# A nanobody against a four-helix bundle protein

The starting design is a nanobody (VHH) that lies against the helices of its target, a four-helix bundle protein from Pseudomonadota, mainly through its CDR3 loop.

Target: MALHTQLPIYRAAEDLLDVVTDVVTNMQRNFKRSIGEKINLECIEIIVLVYRANVAADKSPHLTELVERLQVINLLLRLGFNKRKVHGNSYARD

Starting design: QVQLVESGGGVVQPGRSLRLSCAASGSISKFGVLGWYRQAPGKQRELVASIDSRDGSTNYADSVKGRFTISRDNSKNTMYLQMNSLKPEDTAVYYCYAAYRILGFNPGPGDLAYWGQGTQVTVSS

The two are predicted to dock like this:
């Protein structure tokens, strides 16, 4: 039995939770209920899809949906990150 | 939120060395990738060096391989760029960054990264 189900799923979930926590926690209050809530819902959907892909015999449909959902949450995270509270210091952007 | 502050830039002669430091106001261990970009006047920002925060693997631009070394000290929330055998073409503003990784996508200088304000490195005879 391969150990990949424990390490890749754990690592992916940990990475996702780290970025989601930062973005939602530091988002301006007026966007938390809209963008923040959608991010949280998408995060749950992604975790479920990772689990389904991991246990499925045919992984292809779950991986296809997962890629799409990852594009969606990536967009939402970038939008929410740009709406974070900023206190004095600027950051460099490309 | 994390703030990044670069230091160690300056004016040096070709062939000399500089060490850049990037101090973070918070933990750097939660980011997927840490690294340095540089931007010369009139040019696009380009990757110089990056380090994967999990396995420590490094990536370098071809133009700096063998001369530059990226490193980090998680206990001090600081990353470093050792720049040896400096050349005039290394003249640029150097920016450190810390970026999140989302399952196989990114990282680049996208919106899911914190950036420093930059430190000038000038190599001239």
């Amino acid at each position: 039995m391969a150990l990949h189900t424990q390490l890749p799923i754990y690592r992916a979930a940990e990475d996702l939770l780290d970025v989601v926590t930062d973005v939602v926690t530091n988002m301006q209050r007026n966007f938390k209920r809209s963008i923040g809530e959608k991010i949280n819902l998408e995060c749950i959907e992604i975790i479920v899809l990772v689990y389904r892909a991991n246990v499925a015999a045919d992984k292809s449909p779950h991986l296809t949906e997962l890629v799409e959902r990852l594009q969606v949450i990536n967009l939402l995270l970038r939008l929410g990150f740009n709406k974070r509270k900023v206190h004095g210091n600027s950051y460099a952007r490309d | 939120q994390v703030q990044l502050v670069e230091s160690g830039g300056g004016v040096v002669q070709p062939g000399r060395s500089l060490r850049l430091s990037c101090a973070a106001s918070g933990s750097i261990s939660k980011f997927g990738v840490l690294g340095w970009y540089r931007q010369a006047p009139g040019k696009q920002r380009e990757l110089v060096a990056s380090i994967d925060s999990r396995d420590g693997s490094t990536n370098y631009a071809d133009s700096v391989k063998g001369r530059f070394t990226i490193s980090r000290d998680n206990s001090k929330n600081t990353m470093y760029l050792q720049m040896n055998s400096l050349k005039p073409e290394d003249t640029a503003v150097y920016y450190c960054y810390a970026a999140y990784r989302i399952l196989g996508f990114n990282p680049g200088p996208g919106d899911l990264a914190y950036w420093g304000q930059g430190t000038q490195v000038t190599v001239s005879s």

Numbering is sequential along each chain, not an antibody scheme. Binder Tyr100 and Tyr114 hydrogen-bond to target Asp22, while binder Leu103 and Leu112 rest on largely nonpolar patches. In CDR2, Arg54 pairs with target Glu14 and Asp15.

All structures and binding outcomes here are computed, not measured. Each variant is compared with the parent sequence, the best design so far.

## CDR3 and its CDR2 neighbour

Q: What does Phe105Gly do to predicted affinity for the target?

A: It raises it, and the variant becomes the parent sequence. Binder Phe105 only grazes target Leu70, and glycine makes no lasting contact. Elsewhere, binder Arg54 settles against target Arg11. Losing the ring may let the loop sit more comfortably.

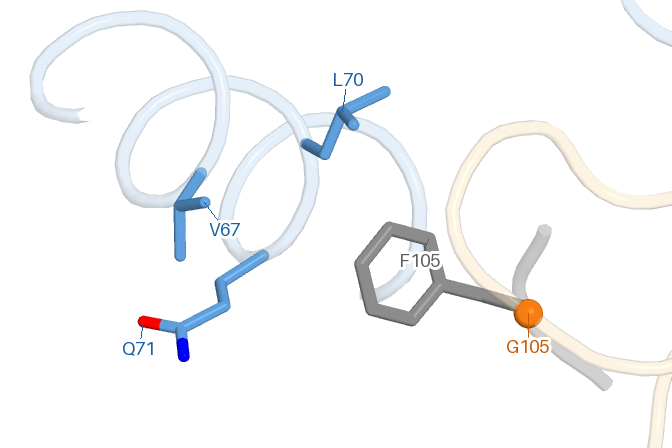
Phe105Gly near target Val67, Leu70 and Gln71, with the old side chain gray, the new residue orange and the target blue. The close-ups each come from a single predicted structure, whose polar contacts are dashed; only those that persist from model to model count as bonds in the text.

Q: Is the Asp111Glu variant predicted to be the better binder?

A: No, it is predicted comparable, so Asp111 stays. Both acids lie against target Arg78 and form a salt bridge with it, so the extra length seems to add little.

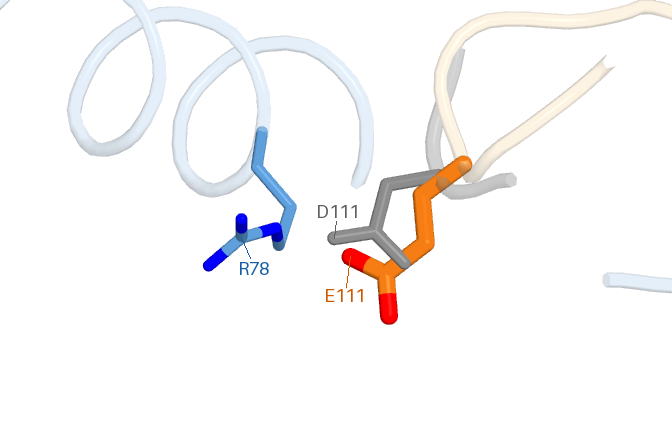
Asp111Glu beside target Arg78.

Q: Does Arg54Lys/Leu103Pro improve modelled binding?

A: No, modelled binding is worse. Binder Lys54 keeps the salt bridge to target Asp15 but leaves Arg11. Binder Pro103 touches target Ala12 where leucine touched Leu70, and proline also restricts the backbone. Either substitution could be responsible.

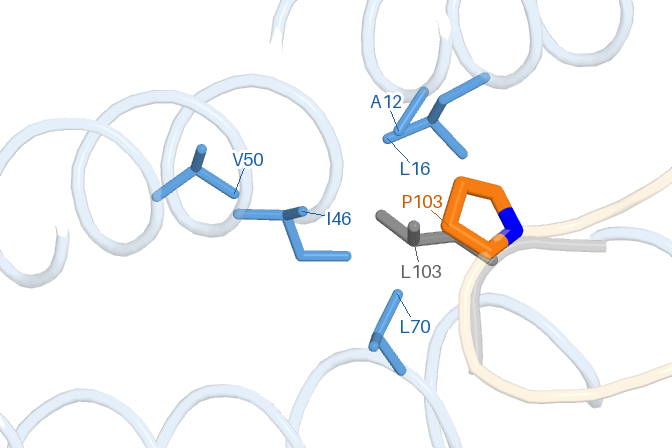
Leu103Pro among target Ala12, Leu16 and Leu70.

Q: Is Tyr114Ala expected to enhance or reduce affinity?

A: It is expected to reduce it greatly. Binder Tyr114 hydrogen-bonds to target Asp22 and leans on Phe81. The variant cannot be placed reliably on the target, plausibly because alanine has neither the hydroxyl nor the ring.

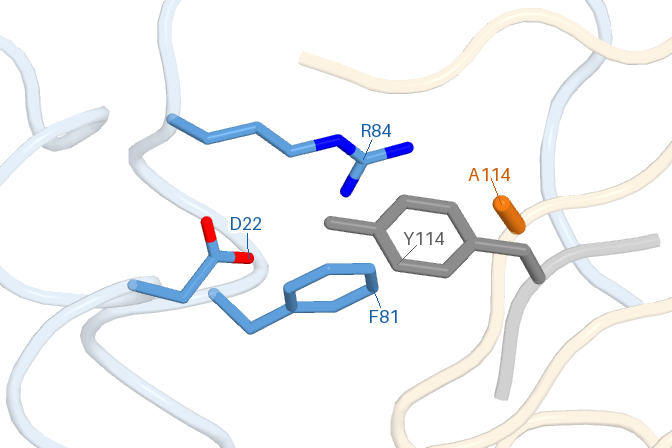
Tyr114Ala near target Asp22, Phe81 and Arg84.

## The patch around target Val19

Q: What does Pro107Ser/Leu112Ile do to predicted affinity?

A: It raises it, and both substitutions carry forward. Binder Ile112 keeps leucine's contacts with target Leu77 and Phe81 and also meets Val19. Position 107 has no steady contact either way. Binder Arg101 gains a salt bridge to target Asp15, while binder Asp111 stops packing against target Arg78. Isoleucine's shape may suit this nonpolar patch, though the serine could contribute too.

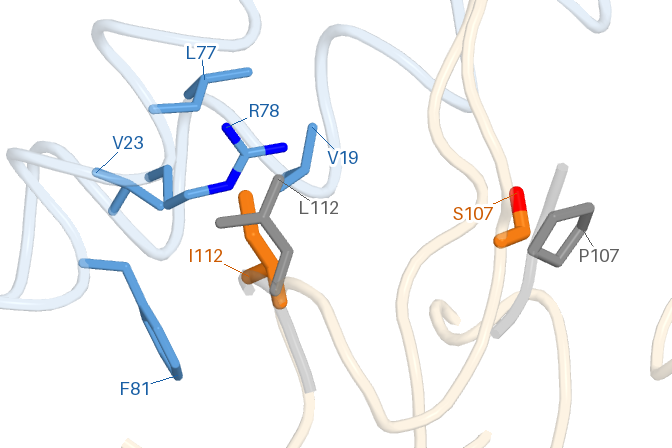
Pro107Ser/Leu112Ile with target Val19, Leu77 and Phe81.

Q: Is the Gly105Phe/Ile112Leu variant predicted to be the better binder?

A: No, it is predicted far worse. Binder Phe105 meets target Leu70, but binder Leu112 loses target Val19. Binder Lys30 shifts from target Asp18 to Asp22, and binder Tyr100 and Arg101 lose packing against target Asp18 and Asp15, respectively. Ser107 is still present, so it apparently cannot sustain the earlier gains alone.

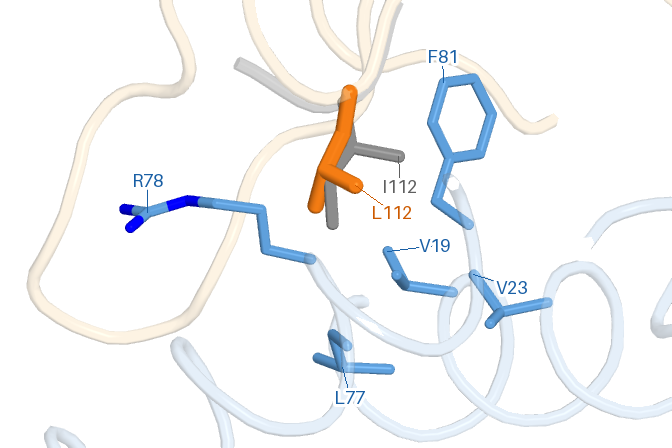
Ile112Leu facing target Val19, Leu77 and Phe81.

Q: Does Tyr100Trp/Ile102Leu improve modelled binding?

A: No, it stays about the same, and the parent sequence is kept. Like tyrosine, binder Trp100 covers target Asp18, Val19 and Asp22 and hydrogen-bonds to Asp22. Binder Leu102 rests on target Val19 and Asn74, where isoleucine only brushed Asn74. Binder Asp111 regains packing while Gln1, Lys30 and Arg101 lose some, so gains and losses may cancel.

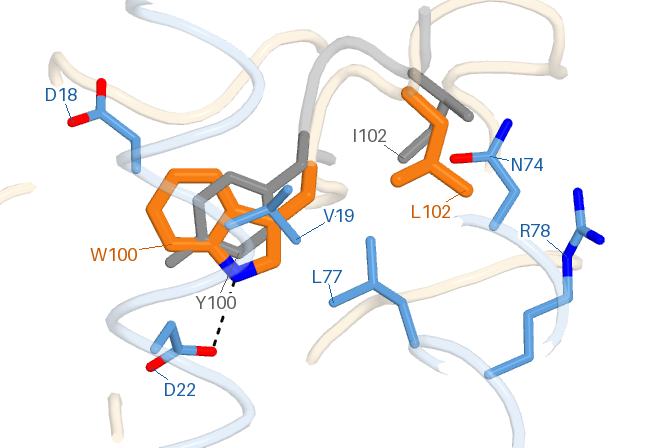
Tyr100Trp/Ile102Leu against target Asp18, Val19, Asp22 and Asn74.

## Target Ala12, Leu70 and Asn74

Q: Is Leu103Ser/Ala113Tyr expected to enhance or reduce affinity?

A: It is expected to reduce it sharply. Binder Leu103 nestles against target Ala12 and Leu70, with its backbone hydrogen-bonded to Asn74, while binder Ala113 skims target Phe81. The variant gives no dependable complex. Small, polar serine may forfeit the nonpolar packing, or tyrosine may crowd its surroundings.

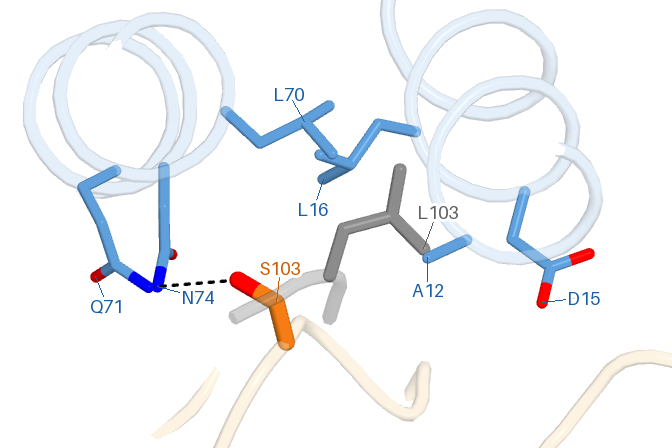
Leu103Ser near target Ala12, Leu70 and Asn74.

Q: What does Tyr100Ile/Leu103Thr do to predicted affinity?

A: It lowers it greatly, and the binder's placement becomes uncertain. Isoleucine cannot supply tyrosine's hydrogen bond to target Asp22, and threonine is shorter and more polar than the leucine facing target Ala12 and Leu70. Their effects cannot be separated here.

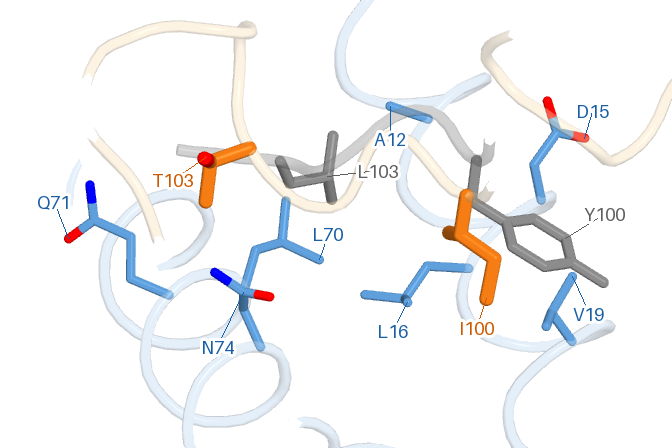
Tyr100Ile/Leu103Thr with target Ala12, Val19, Leu70 and Asn74.

## Around the rim of the interface

Q: Is the Val33Tyr/Gly110Glu variant predicted to be the better binder?

A: Yes, it is predicted better and becomes the parent sequence. Neither binder position, 33 in CDR1 or 110 in CDR3, touches the target steadily before or after. Binder Asp111 regains its packing against target Arg78, which suggests an indirect effect on loop shape, but the contacts do not show which substitution helps.

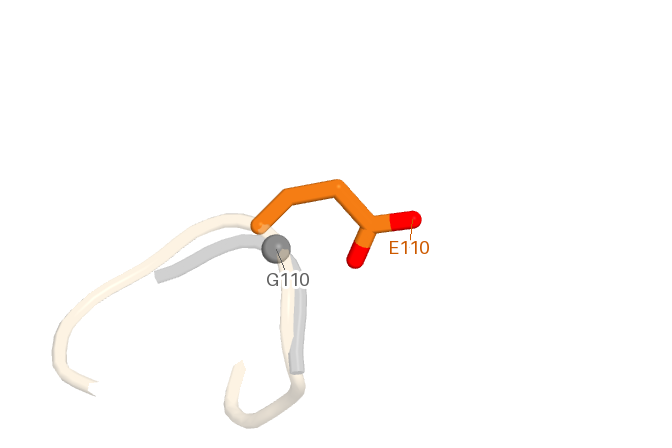
Gly110Glu, with no target residue close enough to draw.

Q: Does Gly105Phe alone improve modelled binding?

A: No, modelled binding is far worse. Binder Phe105 presses on target Asn74, which glycine hardly reaches, while binder Gln1 loses target Arg84. Added contact is not always a benefit: the loop may need glycine's small size or backbone freedom here.

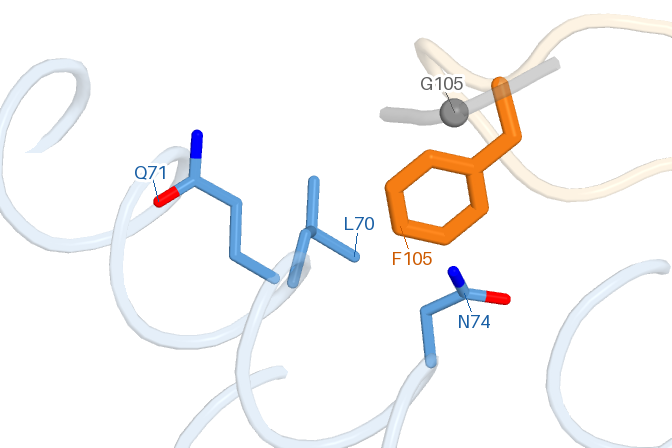
Gly105Phe beside target Leu70, Gln71 and Asn74.

Q: Is Arg54Tyr expected to enhance or reduce affinity?

A: It is expected to reduce it. Binder Tyr54 still lies against target Arg11 and removes a close pairing of positive charges, but the salt bridge to target Asp15 is gone. That bridge seems to outweigh the repulsion.

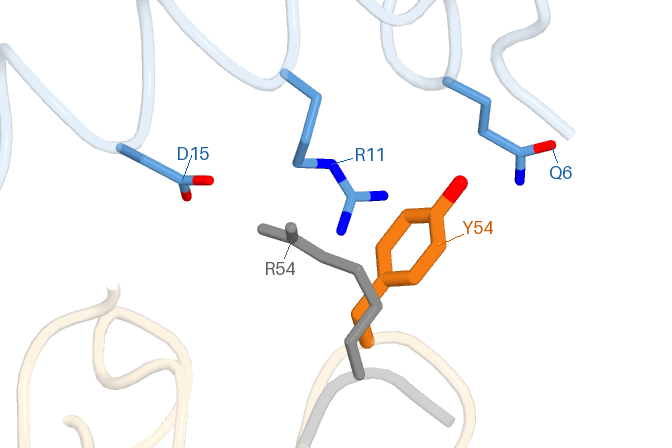
Arg54Tyr near target Gln6, Arg11 and Asp15.

## The face around target Asp22 and Phe81

Q: What does Tyr100Arg do to predicted affinity?

A: It lowers it steeply, and no trustworthy bound arrangement emerges. A positive charge might seem suited to target Asp18 and Asp22, but binder Tyr100 also covers target Val19. Since tryptophan is tolerated, the site probably favors an aromatic ring that carries a hydrogen-bond donor.

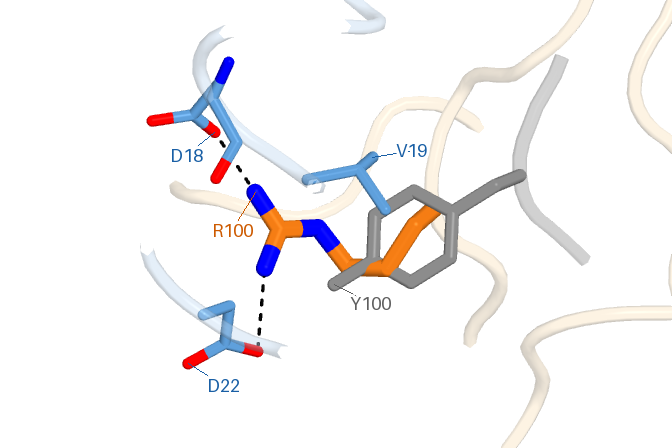
Tyr100Arg facing target Asp18, Val19 and Asp22.

Q: Is the Leu103Ile/Ile112Phe variant predicted to be the better binder?

A: No, it is predicted far worse. Both binder positions keep their target partners, so local contacts do not explain the drop. Elsewhere, binder Gln1 and Asp111 lose packing against target Arg84 and Arg78, respectively. The bulkier ring or the altered branching may shift how the binder sits.

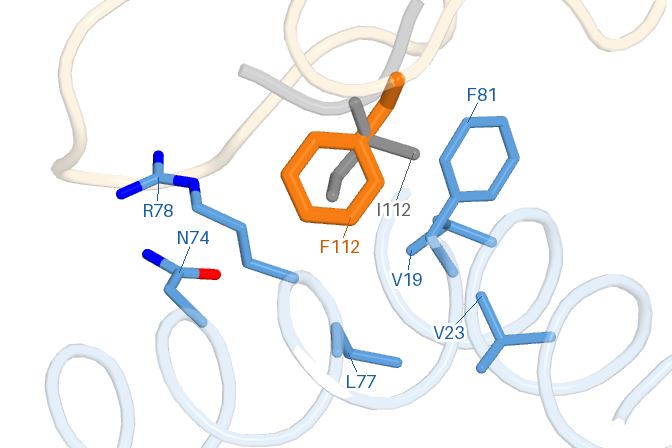
Ile112Phe among target Val19, Leu77, Arg78 and Phe81.

Q: Does Gly104Asp/Tyr114Ser improve modelled binding?

A: No, modelled binding is far worse, with no reliable placement. Like alanine, serine is probably too short to replace binder Tyr114 against target Asp22 and Phe81. Binder Gly104 lightly touches target Leu70 and Asn74, where an added charge could also be costly.

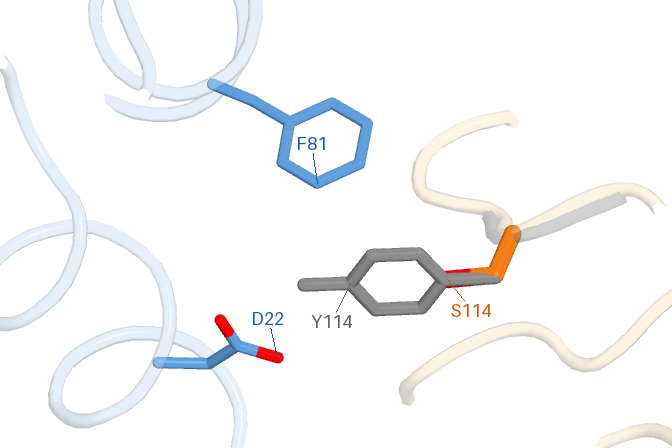
Tyr114Ser, laid onto the parent's pose, beside target Asp22 and Phe81.

Q: Is Tyr100Ile/Gly104Arg expected to enhance or reduce affinity?

A: It is expected to reduce it greatly, and the complex is too uncertain to show new contacts. Isoleucine again removes the ring and hydroxyl that meet target Asp22, while arginine adds bulk near target Leu70 and Asn74. Neither substitution is tested alone.

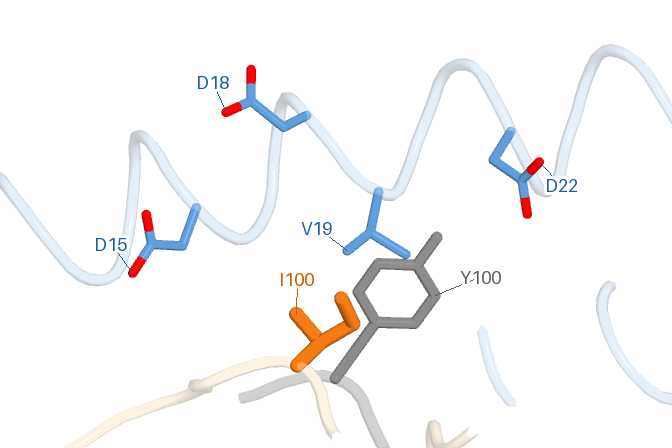
Tyr100Ile near target Asp15, Asp18, Val19 and Asp22.

## The whole interface

The best design carries Val33Tyr/Phe105Gly/Pro107Ser/Gly110Glu/Leu112Ile. It is predicted to bind far better than the starting design, and its interface is modelled with confidence.

Final design: QVQLVESGGGVVQPGRSLRLSCAASGSISKFGYLGWYRQAPGKQRELVASIDSRDGSTNYADSVKGRFTISRDNSKNTMYLQMNSLKPEDTAVYYCYAAYRILGGNSGPEDIAYWGQGTQVTVSS

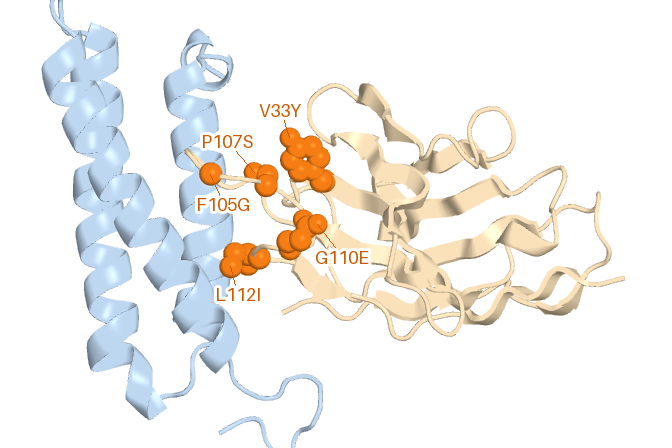
The final complex, with the target pale blue, the binder pale orange and side chains that differ from the start as orange spheres.

The predictions favor aromatic hydrogen-bond donors at binder positions 100 and 114, both directed at target Asp22. They favor leucine at binder 103 against target Ala12 and Leu70, and isoleucine at binder 112 against target Val19, Leu77, Arg78 and Phe81. Around this core, positive binder Arg54 and Arg101 pair with target Asp15, either acid at binder 111 pairs with target Arg78, and binder Gln1 hydrogen-bonds to the target loop at Lys85 and His87.

Binder residues with little direct contact matter too: the predictions favor glycine at 105, and Tyr33 and Glu110 as a pair. They disfavor losing the ring at 100 or 114, phenylalanine at 105 and tyrosine at 54. Replacing Leu103 or Gly104, or enlarging Ile112, also fares poorly, though each is seen only alongside another substitution.